An arginine on the helical surface of the target, a TolC family protein from Gammaproteobacteria, lay against the CDR-H3 loop of the starting antibody Fv. The structures and binding effects described here, however plausible, were computed and not measured. Residues were numbered sequentially along each chain, not by an antibody scheme.

Target: MVMSISVPLGTRRRSAYSVSEVDYELSALKSRREAQMLELNQELFGVYQQLRQAQLEVTSVRERQLPKAEQAMNQSRRGFEEGRFSYLALSQAQKTLFDLREREVESAALYLRLLVEADRLT

Starting design: VH: EVQLVESGAEVKKPGSSVKVSCKASGGNFNRYIFSWVRQAPGQGLEWMGGINPLFGTVNYAQKFQGRVTITADRSTSTVYMELSGLRSEDTAVYYCARGPVIGLTTGFELWGRGTLVTVSS VL: QSVLTQPPSASGTPGQRVTISCSGSSSNIGDFYVYWYQQLPGTAPKLLIYRNNNRPSGVPDRFSGSKSGTSASLAISGLRSEDEADYYCATWDIPLDAWVFGGGTKLTVL

In silico complex, binder last:
Amino acid sequence: MVMSISVPLGTRRRSAYSVSEVDYELSALKSRREAQMLELNQELFGVYQQLRQAQLEVTSVRERQLPKAEQAMNQSRRGFEEGRFSYLALSQAQKTLFDLREREVESAALYLRLLVEADRLT
Amino acid sequence: EVQLVESGAEVKKPGSSVKVSCKASGGNFNRYIFSWVRQAPGQGLEWMGGINPLFGTVNYAQKFQGRVTITADRSTSTVYMELSGLRSEDTAVYYCARGPVIGLTTGFELWGRGTLVTVSS
Amino acid sequence: QSVLTQPPSASGTPGQRVTISCSGSSSNIGDFYVYWYQQLPGTAPKLLIYRNNNRPSGVPDRFSGSKSGTSASLAISGLRSEDEADYYCATWDIPLDAWVFGGGTKLTVL
Repeated sequence: MVMSISVPLGTRRRSAYSVSEVDYELSALKSRREAQMLELNQELFGVYQQLRQAQLEVTSVRERQLPKAEQAMNQSRRGFEEGRFSYLALSQAQKTLFDLREREVESAALYLRLLVEADRLT
Repeated sequence: EVQLVESGAEVKKPGSSVKVSCKASGGNFNRYIFSWVRQAPGQGLEWMGGINPLFGTVNYAQKFQGRVTITADRSTSTVYMELSGLRSEDTAVYYCARGPVIGLTTGFELWGRGTLVTVSS
Repeated sequence: QSVLTQPPSASGTPGQRVTISCSGSSSNIGDFYVYWYQQLPGTAPKLLIYRNNNRPSGVPDRFSGSKSGTSASLAISGLRSEDEADYYCATWDIPLDAWVFGGGTKLTVL
């Protein structure tokens, strides 16, 4: 709906229109600054969300999964050496431990890269 | 030089609050989780809680839930612990300690020298 | 009372080997890495052993850690007078959702 369009009238109106023109330009500059800040905030928010996910992954692997996998591997090795478990059982425990250590390294590396990116954006 | 420096010793009355600071120097503040651990005279170590300063996320020991507040100021690389409703059994040395968010160690690998908080009438 | 039980004291003579035990449960030592801290008289604790059996840089190899089931052990070989200190085990505990320390062991070097 395009109604109530202001039209400058007379000398006092023209002065008001000139002031209104300056106010419009200031508002446009503020809007552009706000749009730029929003874009930067969205990008930084994305990096912080990835950082949180990477921290949770590193913590879960390091504090919960690795201790259990190391204990399982040691138990499987002892059982194999004592003739109670097959080589397959030991091999599976070793693979699980290796895969978790790889995940730990990858998650930690991702966290560090994201931390550097967060520093760059701020 | 990498170190943690707590604020000075304090004497407080029962029912009051104390806020202890821990300034971290040397190293990247955002790479660590900071914890507060206290030790009453002649007693053992007791974990109170910790903070990830990057996110401001905290975890408190259940014993202190509701009485302790841990905060961080990344601009000054400082962690704070505020304990309210002080009692005589809160008399202790309060340590700040940190461990990496990433890396091979997840324990408390760096400790401050501690600050004594005495609660007496 | 800690959920991790340590003997309140231990002793030995210079050159001896001493062990300090730390007894827990499946919900702490059984599920998580164990850490050991040394506290020399009048000083802050210092990390001595991490992730069950690893030494930080600067810790002599006469200190060693181990874990079996729900128990952990710190061994000190070649005991020296400067080893006289309090020793604490630590780990995470699921029910408490917290770090827990053992009650501590005062080691005396005779």

That arginine, target R62, took hydrogen bonds from the loop's backbone, while heavy-chain I102 rested on a nonpolar patch. CDR-H1 and CDR-H2 reached target Y48, L51, R52, L112 and L115, and the light chain covered a more highly charged region. Each round was compared with the baseline, the best design up to that point.

Round 1 introduced light-chain R51S in CDR-L2, where the arginine had formed a salt bridge with target E104. Predicted binding dropped sharply, and the variant could not be placed on the target with confidence. Serine, short and neutral, probably could not replace the bridge.

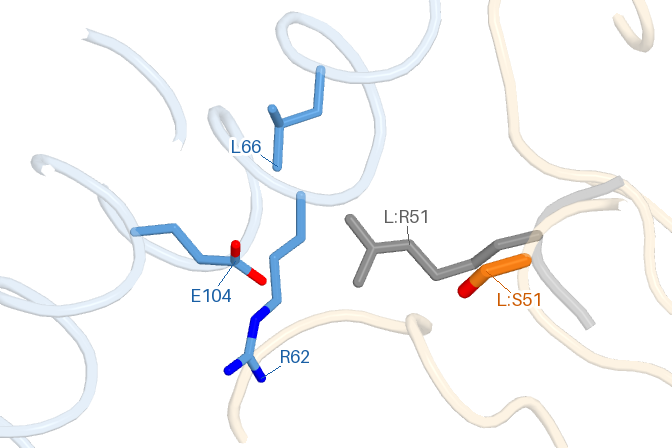
Light-chain R51S near target R62, L66 and E104, with the old side chain in gray, the new one in orange and target residues in blue. Throughout, dashed lines are the polar contacts of just the one model drawn; the text follows the consensus of the predictions, so the two can differ.

In round 2, heavy-chain I102V shortened the CDR-H3 residue that lay against target V58, A108, Y111 and L112. With valine in the sequence, predicted affinity was higher, and the variant became the baseline. Valine touched the same residues, so the contacts did not explain the gain; the smaller branched side chain may simply have fitted more easily.

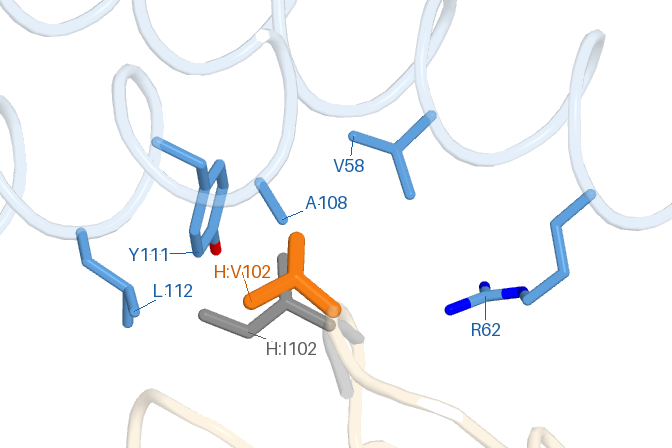
Heavy-chain I102V with target V58, R62, A108, Y111 and L112.

Round 3 tested heavy-chain N52D in CDR-H2, at an asparagine that hydrogen-bonded to target Q55. Introduced into the baseline, it produced a large loss in computed binding and left no reliable model of the complex. Aspartate keeps the shape of asparagine but trades a hydrogen-bond donor for a negative charge, which may have been unfavorable in this particular design.

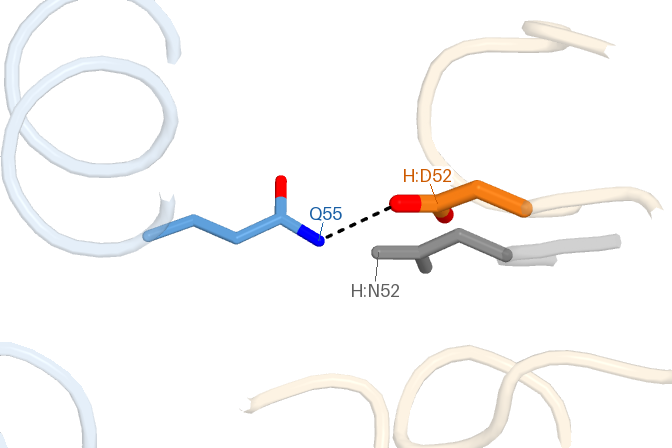
Heavy-chain N52D beside target Q55.

Round 4 returned to the partner of target E104 with light-chain R51K. Modelled binding fell steeply, and no dependable bound arrangement emerged. Since lysine fared badly despite keeping the charge, as serine had without it, the bridge probably relied on the reach and hydrogen-bonding geometry of arginine's guanidinium group.

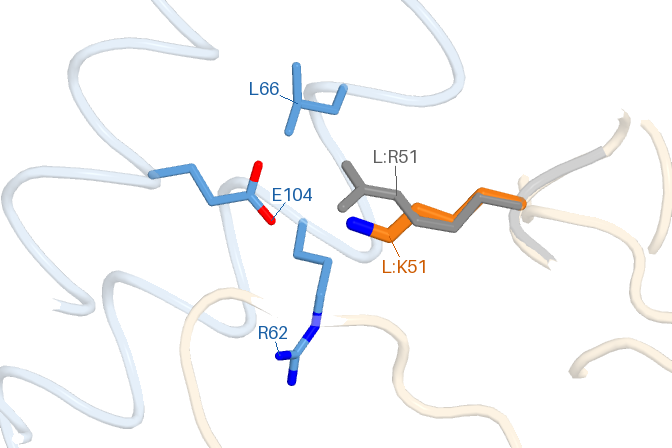
Light-chain R51K, laid onto the earlier design's pose, with target R62, L66 and E104.

Round 5 combined heavy-chain T106D, at a CDR-H3 threonine resting on target R62, with light-chain F32W, at a CDR-L1 ring lying against target E63 and R64. Once both were present, predicted affinity was far lower and the Fv's position uncertain. The aspartate may have disturbed the loop around R62, or the tryptophan may have been too bulky, but neither was tested alone.

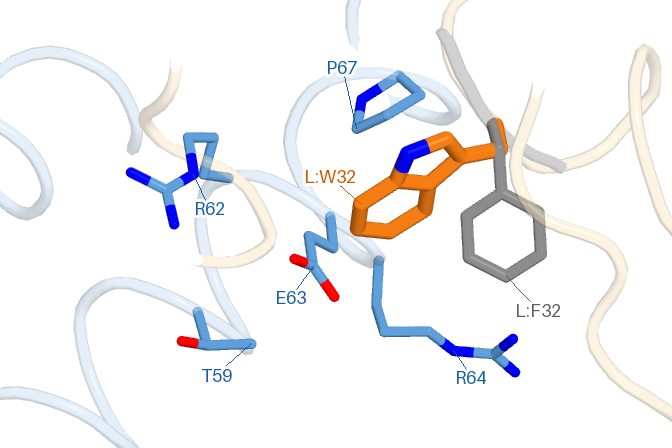
Light-chain F32W, laid onto the earlier design's pose, with target T59, R62, E63, R64 and P67.

In round 6, heavy-chain G103E added a side chain to a CDR-H3 glycine that, in the baseline, only grazed target R62 and E104. The replacement caused a large predicted loss in binding, with no trustworthy complex. Although glutamate could in principle pair with R62, it may have been repelled by E104 or distorted a turn that needed glycine.

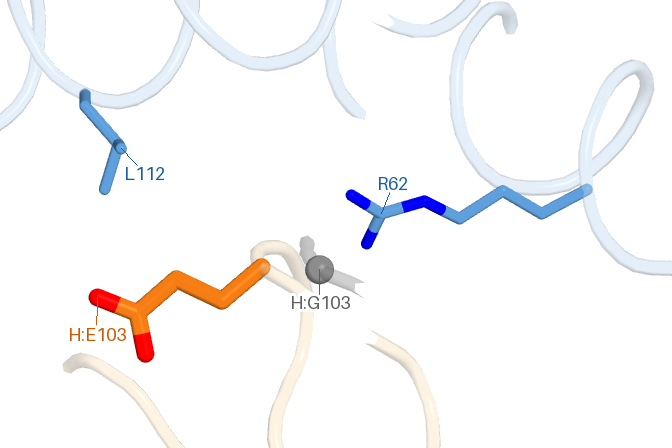
Heavy-chain G103E with target R62 and L112.

Round 7 paired heavy-chain F55H and V101L. The CDR-H2 phenylalanine had packed against target L51 and R52, while the CDR-H3 valine had contacted target Q55 and Y111 and hydrogen-bonded to R62 through its backbone. Given both replacements, computed binding dropped heavily and no convincing placement was found. A more polar ring could have weakened the packing, or leucine could have displaced the backbone; the round did not separate these possibilities.

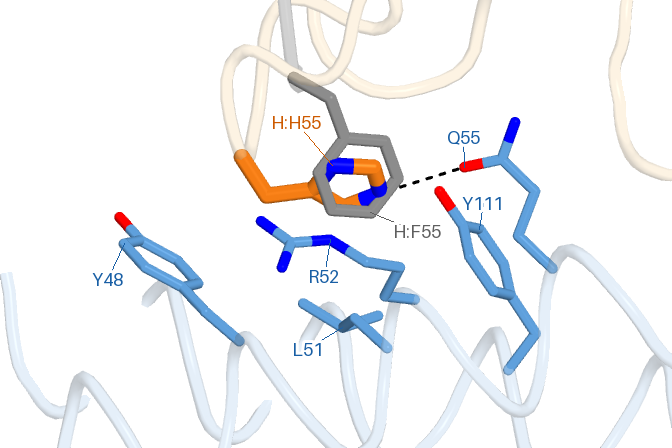
Heavy-chain F55H with target Y48, L51, R52, Q55 and Y111.

Round 8 placed a shorter acid, heavy-chain G103D, at the glycine bordering target R62 and E104. Affinity was predicted to be much lower, and the bound geometry was unresolved. The similar results for both acids suggested that the position disfavored negative charge, or perhaps any side chain.

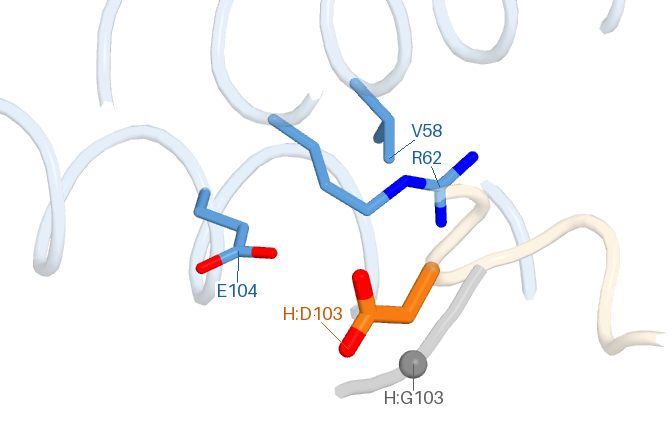
Heavy-chain G103D, laid onto the earlier design's pose, with target V58, R62 and E104.

In round 9, light-chain Y33K replaced a CDR-L1 tyrosine that covered target L66, P67 and E70 and hydrogen-bonded to E70. It brought a large loss in modelled binding and no credible docking. Lysine offered a charge complementary to E70, but presumably could not reproduce the ring's flat contact with leucine and proline.

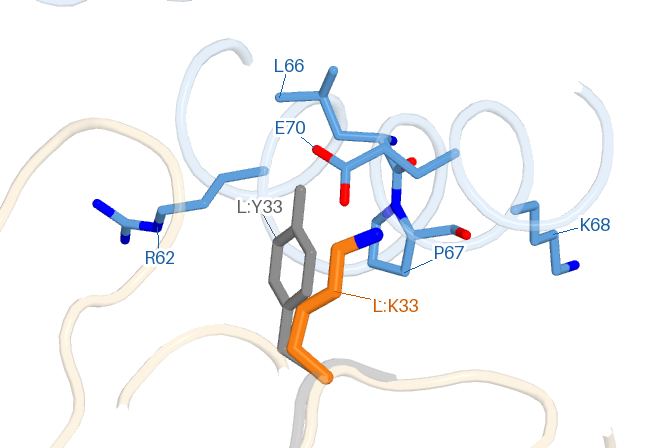
Light-chain Y33K, laid onto the earlier design's pose, with target R62, L66, P67, K68 and E70.

Round 10 made heavy-chain V102K, at the valine seated among target V58, A108, Y111 and L112. Predicted binding declined severely, and the complex could not be modelled with confidence. A patch that accepted isoleucine and preferred valine probably had neither room nor a partner for a long, charged side chain.

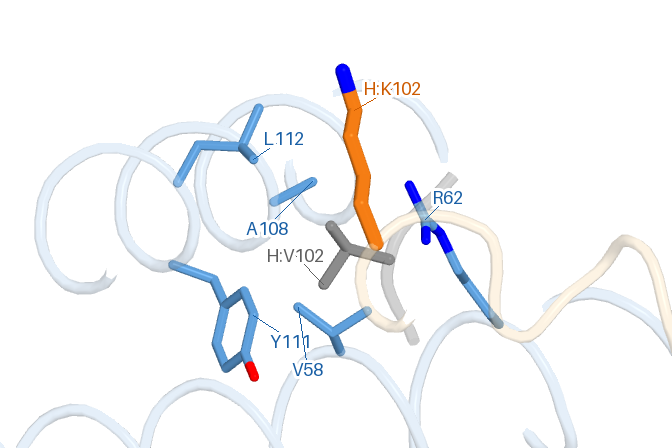
Heavy-chain V102K with target V58, R62, A108, Y111 and L112.

Round 11 tried light-chain Y33N at the tyrosine spanning target L66, P67 and E70. With asparagine there, expected affinity was far lower, again without a reliable pose. Both lysine and asparagine can donate hydrogen bonds, so their results implied that the tyrosine's size and aromatic surface also mattered.

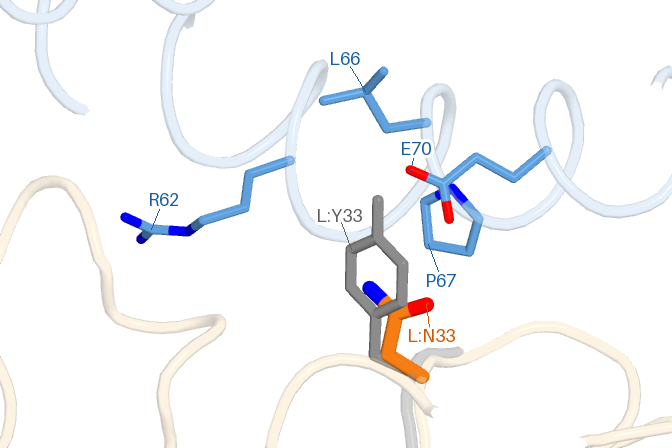
Light-chain Y33N, laid onto the earlier design's pose, with target R62, L66, P67 and E70.

In round 12, heavy-chain G99R altered a CDR-H3 glycine that had no consistent contact with the target. It produced a gain in predicted binding and was carried forward alongside I102V. The arginine formed a salt bridge with target E63, and the backbone of heavy-chain V102 gained a hydrogen bond to target R62. The long cation apparently reached an available acid and may also have helped to settle the loop.

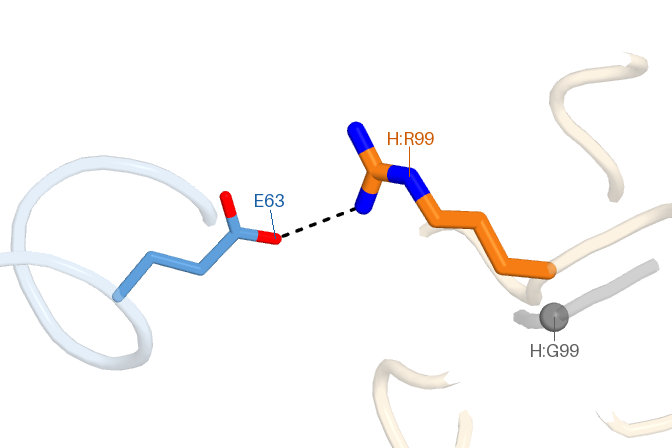
Heavy-chain G99R with target E63.

Round 13 applied heavy-chain R99P to the arginine now paired with target E63. Computed binding dropped, and arginine was retained. Proline made no lasting contact with the target, and the backbone bond from heavy-chain V102 to target R62 disappeared. This reversal supported the inference that both interactions depended on the arginine.

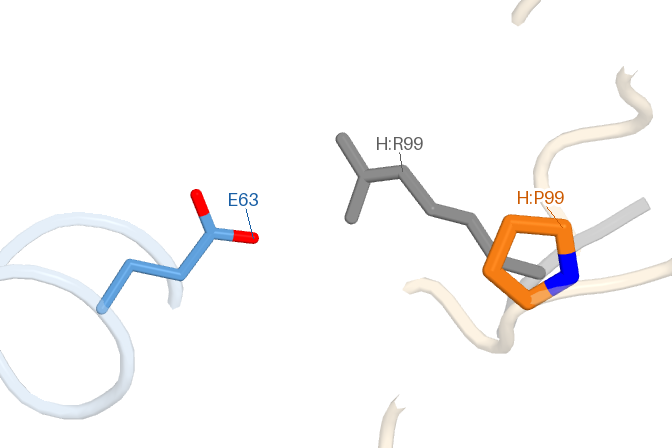
Heavy-chain R99P with target E63.

Round 14 examined heavy-chain L104Y, at a CDR-H3 leucine that just brushed target R62. Predicted affinity was essentially unchanged, and the baseline kept leucine. Tyrosine came only marginally into contact with target R62 and E104, suggesting a peripheral position where a larger side chain added little.

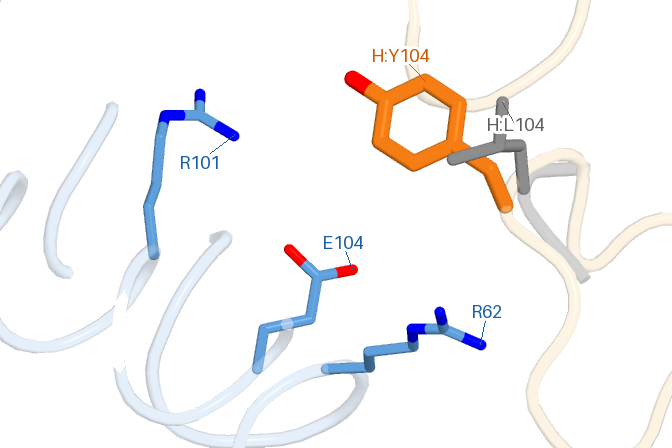
Heavy-chain L104Y with target R62, R101 and E104.

Round 15 combined heavy-chain N52D with light-chain I94D in CDR-L3. In this baseline the asparagine made only slight contact with target Q55, and the isoleucine had no persistent partner. Together the replacements produced a gain in modelled binding, and both were kept. Heavy-chain D52 hydrogen-bonded to Q55 and light-chain D94 formed a salt bridge with target R64, although heavy-chain V101 lost its packing against Q55. The new polar pairs plausibly outweighed that loss, but neither replacement could be credited alone. N52D had fared very badly in round 3, without heavy-chain R99 or light-chain D94, so its effect appeared to depend on the surrounding sequence.

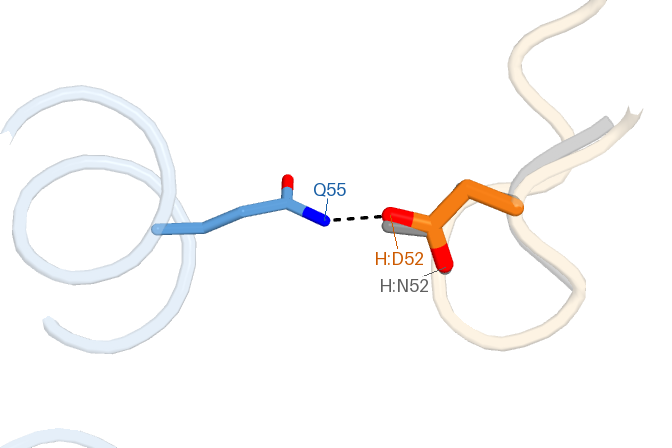
Heavy-chain N52D next to target Q55.

In round 16, heavy-chain Y32F removed the hydroxyl from a CDR-H1 tyrosine that did not regularly touch the target. Predicted binding stayed about level, and the baseline was unchanged. Phenylalanine likewise found no stable partner, consistent with a side chain outside the interface.

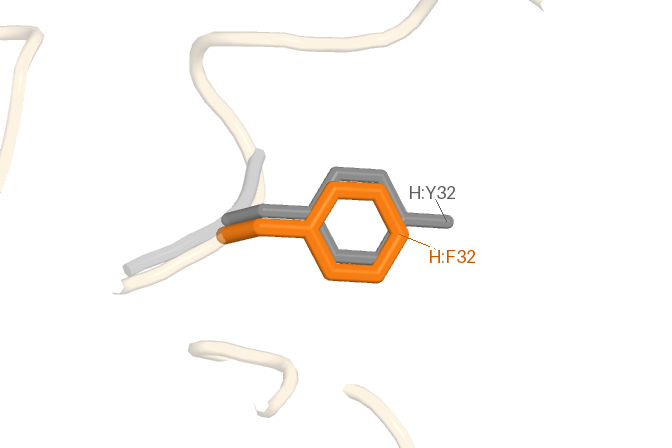
Heavy-chain Y32F, with no target residue close enough to be drawn.

The best design overall came from round 15 and carried heavy-chain N52D, G99R and I102V with light-chain I94D. It was predicted to bind far better than the starting design, through a confidently modelled interface.

Final design: VH: EVQLVESGAEVKKPGSSVKVSCKASGGNFNRYIFSWVRQAPGQGLEWMGGIDPLFGTVNYAQKFQGRVTITADRSTSTVYMELSGLRSEDTAVYYCARRPVVGLTTGFELWGRGTLVTVSS VL: QSVLTQPPSASGTPGQRVTISCSGSSSNIGDFYVYWYQQLPGTAPKLLIYRNNNRPSGVPDRFSGSKSGTSASLAISGLRSEDEADYYCATWDDPLDAWVFGGGTKLTVL

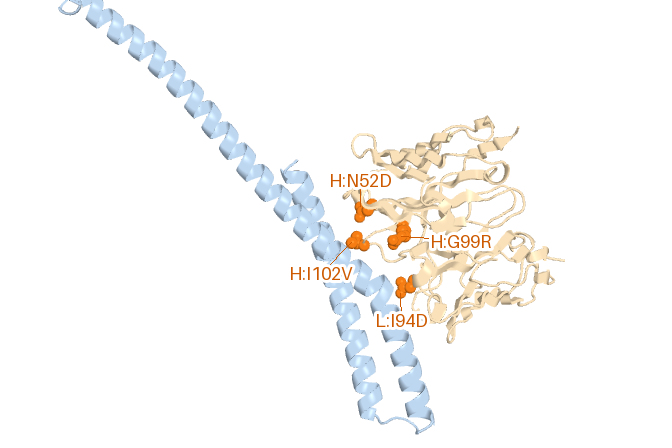
The whole final complex, with the target in pale blue, the binder in pale orange and the side chains that differ from the start as orange spheres.

The predictions favored a CDR-H3 that met target R62 with backbone hydrogen bonds from heavy-chain V101, V102 and G103, and that filled the target V58, A108, Y111 and L112 patch with a compact nonpolar side chain, valine in preference to isoleucine. Around this core they favored matched charges: arginine at heavy-chain 99 for target E63, and specifically arginine at light-chain 51 for target E104, despite the nearby like charge of R62. Aspartates at light-chain 94 and heavy-chain 52, facing target R64 and Q55, were favored as a pair in a design that already had heavy-chain R99. Tyrosine at light-chain 33 suited target L66, P67 and E70. The phenylalanines at heavy-chain 55 and light-chain 32 also packed against the target, though they were varied only in combination with other replacements.

Heavy-chain 32 and 104 were indifferent to the replacements tried. The predictions argued against lysine in the nonpolar patch, acids at heavy-chain 103, proline at heavy-chain 99, and giving up either the arginine at light-chain 51 or the aromatic ring at light-chain 33.